Editing a nanobody against a stress-response A/B barrel protein

Target, a stress-response A/B barrel domain-containing protein from leotiomyceta: MPITRVTLFKVPEEEHRQQLLAMYKTMAQDALKDGKPYIRSVRAGSTFDDQRRQGYTLAVVSEFDSVDDMNYYDNDCKAHANLKVVAKNVHQGVMMTFFESVTN

Starting nanobody: QVQLVESGGGSVQAGGSLRLSCVASGDIRSLYFVGWFRQAPGKEREGVAALFILGGLAYYADSVKGRFTVSLDNAKNTVYLQMNSLKPEDTALYYCAATPKVVTFKKFQRAADYWGQGTQVTVSA

Backbone model:
Amino acid sequence: MPITRVTLFKVPEEEHRQQLLAMYKTMAQDALKDGKPYIRSVRAGSTFDDQRRQGYTLAVVSEFDSVDDMNYYDNDCKAHANLKVVAKNVHQGVMMTFFESVTN
Amino acid sequence: QVQLVESGGGSVQAGGSLRLSCVASGDIRSLYFVGWFRQAPGKEREGVAALFILGGLAYYADSVKGRFTVSLDNAKNTVYLQMNSLKPEDTALYYCAATPKVVTFKKFQRAADYWGQGTQVTVSA
């Protein structure tokens, strides 16, 4: 069952948002499991200035074939590990949730 | 362990152009950031341009934005700095620098691991 994951970051500095977005831009290509790409899709962007964004300036929507692939992303994936090193040094808050979509 | 060798410096009149080259001895794709710094006499060294190797994102100092362009030629293992519309205040010793470490852009701007010996750029009025 495909898994949809939403990740929001509070990243106040534009230069660091640009760096993270560049990493996300190639994440589906760079993230490998057994030498092969395994992430279905990654979409990321800077959020528009809207009062409802609550300081979350960067948004990511990613899709995985399974929870097992998402667990690999979190625990074993080198590309994601590199992103986390950058993210932890630049964000002031993160929210992540994941679900099976009830829509197509 | 990576050696960086700059070339392309020289003297030019204001309004002119120069292209600097930085050849890396190792695989440039193993680096995380490569960038150009400059130091004018009596001033602190400052970052001019940087290339985030993953994805090719370029950063520029405000003073050079729109005039300078950083680029990478993977086949030649070379990073270029194209400098257009040069001004006397661009006169400086220009260094190529790099890091293989996963770091934020701002940390790279403060410290790099590998440095070239520099190439002089002189812009006369």

The site lies mainly on two helical stretches of the target, Glu15 to Met23 and Asn82 to Val90, with Glu13 in an adjoining loop. Numbering is sequential along each chain and follows no antibody scheme. All structures and outcomes here are a model's predictions, plausible but unconfirmed by experiment. Each round edits the parent, the best binder so far.

Round 1. What does Y59V/K106D, spanning CDR2 and CDR3, do? Result: Predicted affinity is much lower, and the variant cannot be placed reliably. In the parent, Tyr59 hydrogen-bonds to the backbone of target Glu15, and Lys106 forms a salt bridge with target Glu13. Valine's side chain cannot make that bond, and aspartate would bring like charges together, so either loss could matter.

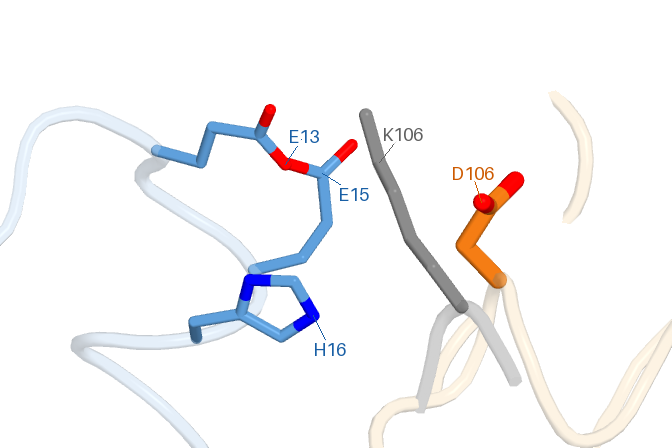
K106D overlaid on the parent's pose, with the old side chain gray, the new one orange, and target Glu13, Glu15 and His16 blue. Only one of the repeated predictions is pictured each time, with dashes for its possible hydrogen bonds; the discussion ignores those that don't recur across predictions.

Round 2. How does the CDR2 pair L54A/L57M fare? Result: It comes out far behind in the prediction, with no dependable binding arrangement. The parent's Leu54 rests against target Met23, and its Leu57 against target Gln18. Alanine may be too short to reach, while the more flexible methionine may fit less snugly.

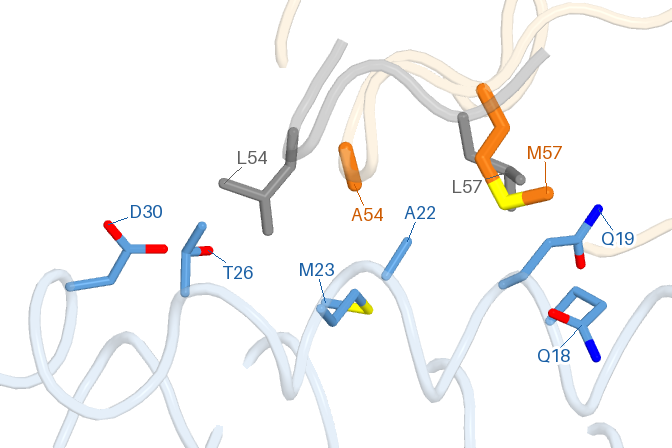
L54A/L57M near target Gln18, Gln19, Ala22 and Met23.

Round 3. What happens with F52W/L57I, also in CDR2? Result: The pair is predicted to be very harmful, leaving the binder's position uncertain. Binder Phe52 lies across target Gln19, Ala22 and Met23 in the parent. Both edits stay hydrophobic, which suggests a problem of shape: tryptophan enlarges the ring, and isoleucine branches closer to the backbone.

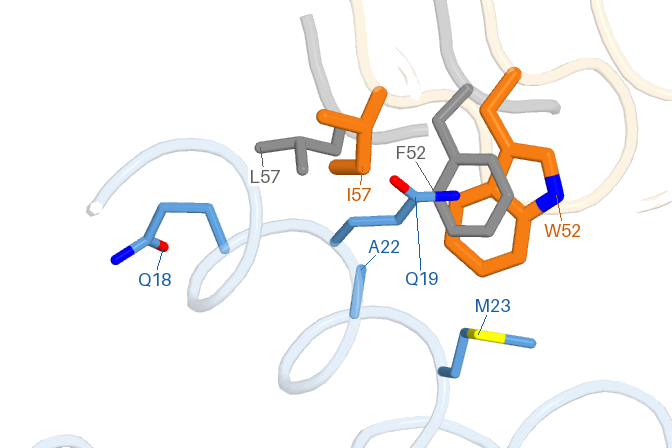
F52W/L57I beside target Gln18, Gln19, Ala22 and Met23.

Round 4. What is the effect of F33N/F52Y, in CDR1 and CDR2? Result: Predicted affinity falls sharply, and no convincing complex emerges. Both of the parent's rings press on target Gln19. Asparagine removes one ring and tyrosine adds a hydroxyl to the other, which may spoil close packing even against a polar residue.

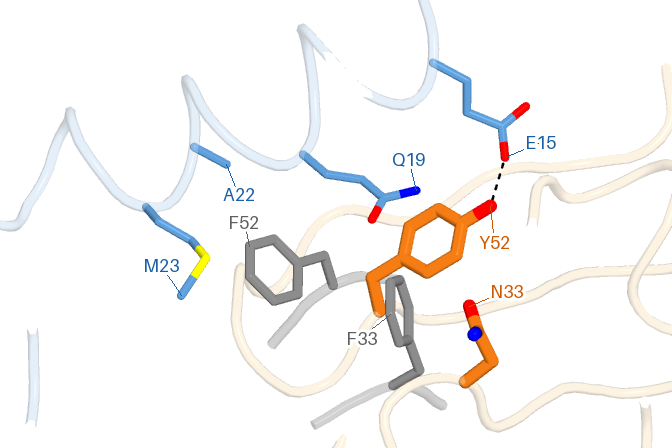
F33N/F52Y with target Glu15, Gln19, Ala22 and Met23.

Round 5. How does L57K/T104A compare with the parent? Result: It lands far behind in the prediction, without a trustworthy placement. In the parent's CDR3, Thr104 touches target His16 and Val90. Alanine would fill less of that space, and lysine puts a charge where leucine meets target Gln18.

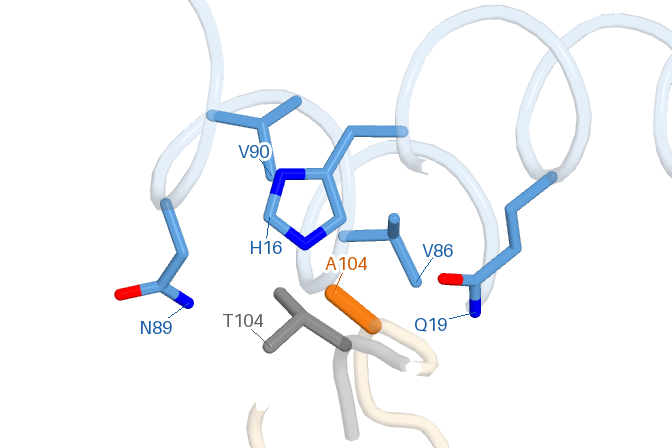
T104A overlaid on the parent's pose, near target His16, Gln19 and Val90.

Round 6. What follows from L57Q/Y59M? Result: Predicted affinity is far lower, and the binding geometry is unresolved. Glutamine makes the binder's contact with target Gln18 more polar, while methionine offers target Glu15 neither a ring nor a hydroxyl. Either could loosen CDR2's hold on this helix.

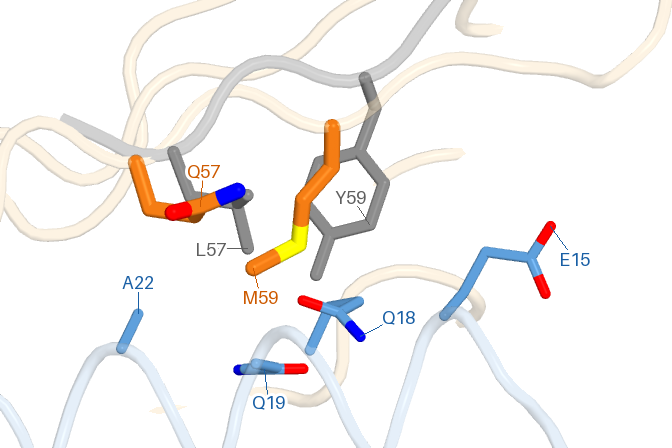
L57Q/Y59M beside target Glu15, Gln18, Gln19 and Ala22.

Round 7. Where does L54T/T104F leave the design? Result: These edits are predicted to be strongly harmful, and the model cannot settle the binder on the target. Threonine offers target Met23 less hydrophobic surface than leucine does, and phenylalanine may crowd the space by target His16 and Val90.

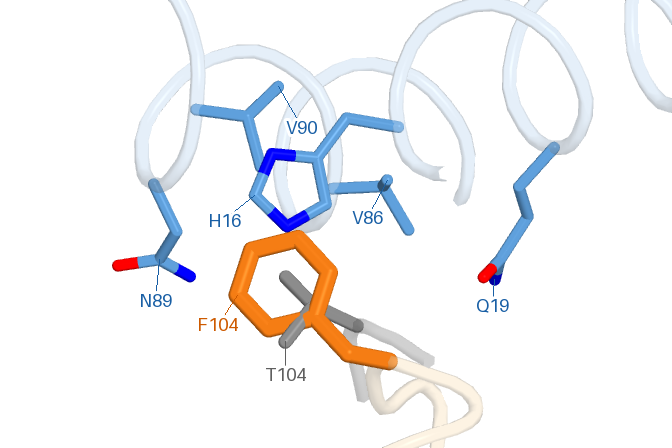
T104F among target His16, Gln19, Val86, Asn89 and Val90.

Round 8. What about F33Y/T104M? Result: The variant trails far behind in the prediction, its orientation unclear. Tyrosine adds a hydroxyl to the ring facing target Gln19, and methionine puts a long chain where compact threonine meets target His16. Either addition may be hard to accommodate.

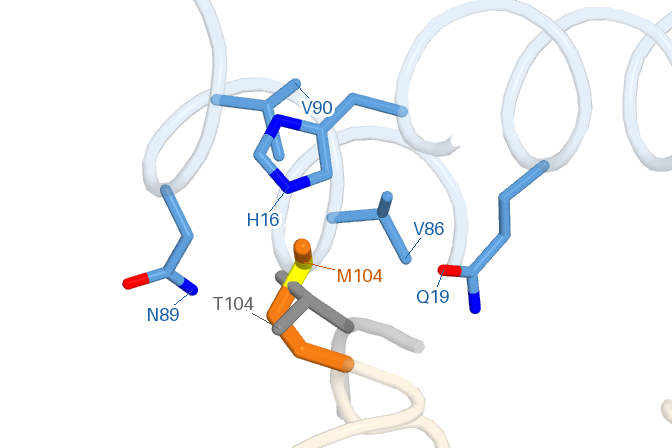
T104M near target His16, Gln19 and Val90.

Round 9. How does Y59R/F105I perform? Result: Predicted affinity is lower. Binder Arg59 still touches target Glu15 but lacks tyrosine's hydrogen bond. Binder Ile105 keeps both the contact with target Glu15 and the bond to target Gln19, which uses the binder's backbone. Elsewhere, binder Tyr32 and Leu57 gain contact with target Gln19 as binder Phe33 and Phe52 lose it, and binder Leu54 leaves target Met23. The losses apparently outweigh the gains.

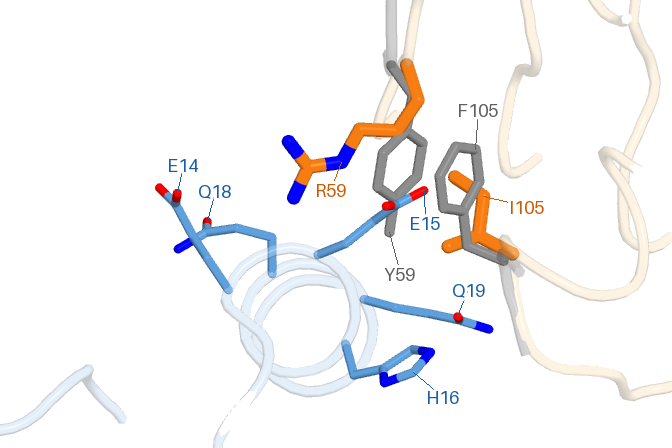
Y59R/F105I with target Glu15, His16, Gln18 and Gln19.

Round 10. What does G55A/F108L, in CDR2 and CDR3, do? Result: It comes out ahead in the prediction and becomes the parent. Neither original residue touches the target consistently, nor does the new Leu108, but binder Ala55 now meets target Met23. The binder shifts: its Phe52 and Leu54 reach target Val86, and its Tyr32 reaches target Val85. In exchange, its Phe52 leaves target Ala22 and Met23, and its Phe33 leaves target Gln19. A methyl group against methionine is a plausible benefit, though the two edits cannot be separated.

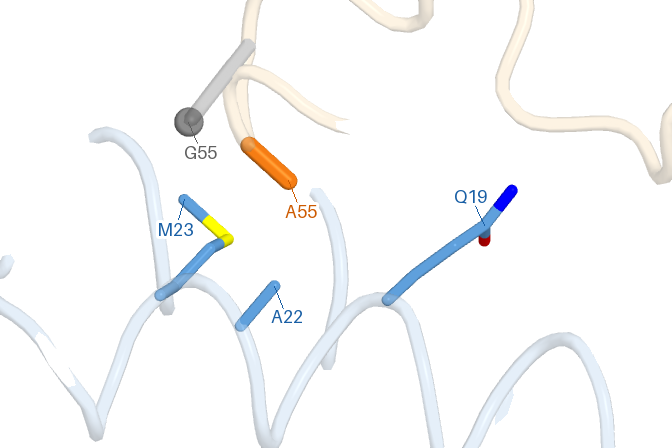
G55A near target Gln19, Ala22 and Met23, with the earlier binder overlaid on the variant's pose.

Round 11. How does F52I/L54M fare? Result: Predicted affinity drops steeply, with no reliable model of the complex. The parent's Phe52 spans target Gln19 and Val86, and its Leu54 meets target Asn82 and Val86. Both replacements are hydrophobic, so their shapes probably suit this surface less well.

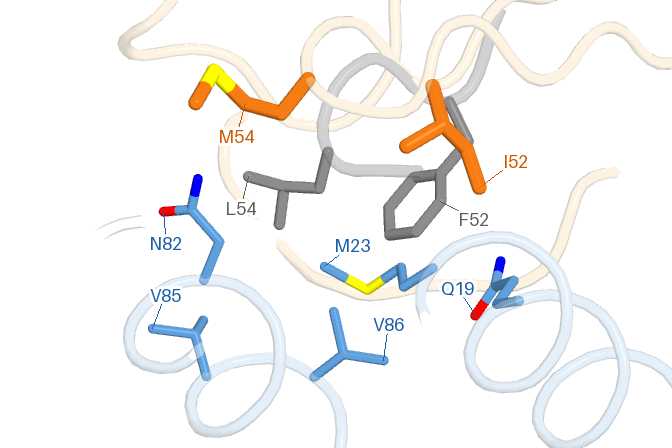
F52I/L54M overlaid on the parent's pose, near target Gln19, Asn82 and Val86.

Round 12. What happens when L54A/A55L swaps two neighbors? Result: The swap is predicted to be very harmful, and the binder's placement becomes doubtful. Composition is unchanged, so the location of the bulk seems important. Alanine may leave a gap by target Val86, while leucine may crowd target Met23.

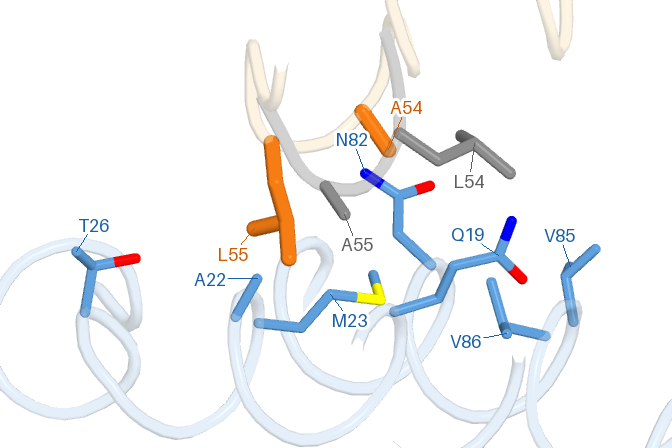
L54A/A55L overlaid on the parent's pose, near target Met23, Asn82 and Val86.

Round 13. What comes of L54S/T104S? Result: The design falls far behind in the prediction. Binder Ser54 only grazes target Met23, whereas leucine sits against target Asn82 and Val86. Binder Ser104 keeps faint contact with target Glu15 and His16 and loses Glu13. Binder Tyr59 also loses its bond to target Glu15. The smaller polar side chains likely give up more packing than new contacts from binder Tyr32 and Phe52 restore.

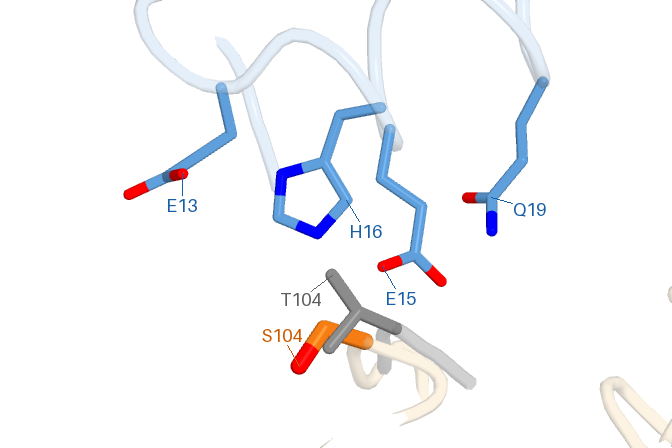
T104S beside target Glu13, Glu15, His16 and Gln19.

Round 14. What is the outcome of F52S/L57T? Result: Predicted affinity is much lower, and no credible arrangement appears. The parent's Leu57 now covers target Gln19 and Ala22, while its Phe52 bridges the two helices. Short hydroxyl-bearing replacements would probably leave much of this surface uncovered.

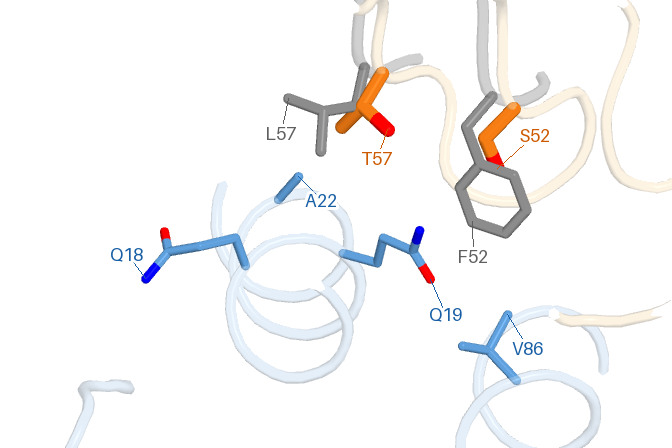
F52S/L57T with target Gln18, Gln19, Ala22 and Val86.

Round 15. How does L57F/F105L compare? Result: It finishes far behind in the prediction, with no well-defined position on the target. A ring at binder position 57 may fit poorly against target Gln19 and Ala22. The parent's Phe105 has a backbone hydrogen bond to target Glu15 that leucine could also make, so this contact does not explain any cost of F105L.

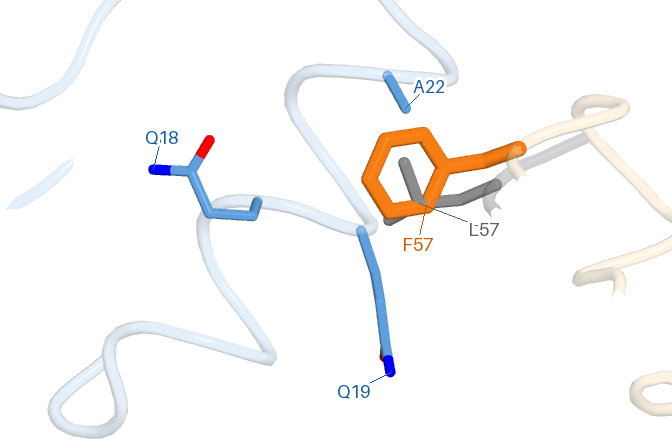
L57F beside target Gln18, Gln19 and Ala22.

Round 16. What does the CDR1 pair R29S/Y32I do? Result: Predicted affinity is higher, and both edits are carried forward. Binder position 29 has no lasting target contact before or after, and binder Ile32 only brushes target Val85, where tyrosine packs. Binder Phe33 regains target Gln19, and binder Phe52 and Leu54 regain target Met23. However, Leu54 leaves target Val86, and binder Tyr59 loses its bond to target Glu15. The benefit may come from neighboring residues settling differently, since the edited residues' own contacts do not explain it.

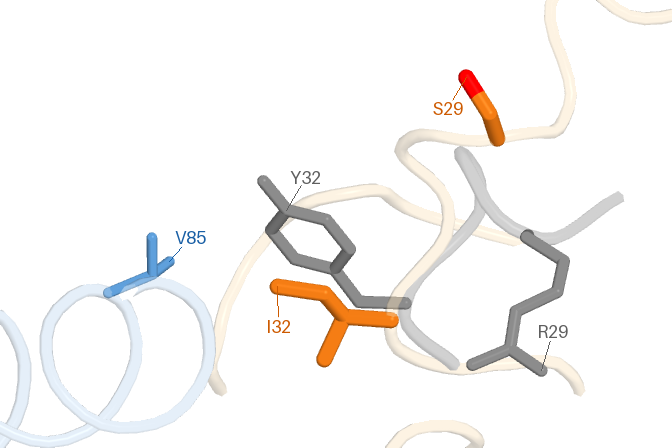
R29S/Y32I with target Val85.

Round 17. What is the effect of L57N/Y59F? Result: The pair is predicted to be strongly harmful. Binder Asn57 touches target Ala22 in place of Gln18 and Gln19. Binder Phe59 still lies against target Glu15 but lacks the hydrogen bond that the parent's Tyr59 now makes to target Gln19. Both edits remove an interaction with that glutamine, a likely source of the loss.

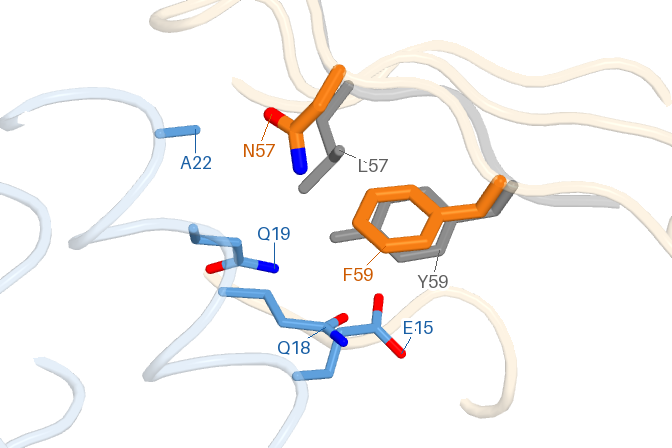
L57N/Y59F beside target Glu15, Gln18, Gln19 and Ala22.

The best design overall is that of round 16, carrying R29S/Y32I/G55A/F108L. It comes out far ahead of the start in the prediction, and its interface is modelled with moderate confidence.

Final nanobody: QVQLVESGGGSVQAGGSLRLSCVASGDISSLIFVGWFRQAPGKEREGVAALFILAGLAYYADSVKGRFTVSLDNAKNTVYLQMNSLKPEDTALYYCAATPKVVTFKKLQRAADYWGQGTQVTVSA

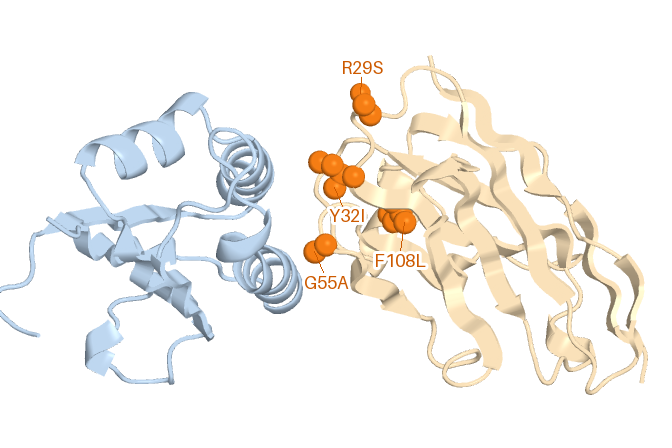
The final complex, with the target pale blue, the binder pale orange and side chains that differ from the start as orange spheres.

The predictions favor a binder that surrounds target Gln19, packing against it with Phe33, Phe52 and Leu57 and hydrogen-bonding to it through Tyr59 and the backbone of Val103. They also favor closely fitted hydrophobic cover for target Met23, supplied by a phenyl ring at binder position 52, leucine at 54 and a small alanine at 55. In CDR3, binder Val102 meets target Val86 and Asn89, compact binder Thr104 fits against target Glu15 and His16, and the backbone of binder Phe105 bonds to target Glu15.

The predictions argue against shrinking, reshaping or adding polarity at binder positions 52, 54 and 57, replacing Tyr59, or resizing Thr104. An acidic residue facing target Glu13 is also suspect. The predicted gains come from edits at or beyond the rim of the interface that leave these central side chains intact. Because every round pairs two edits, each preference for a single position remains an inference.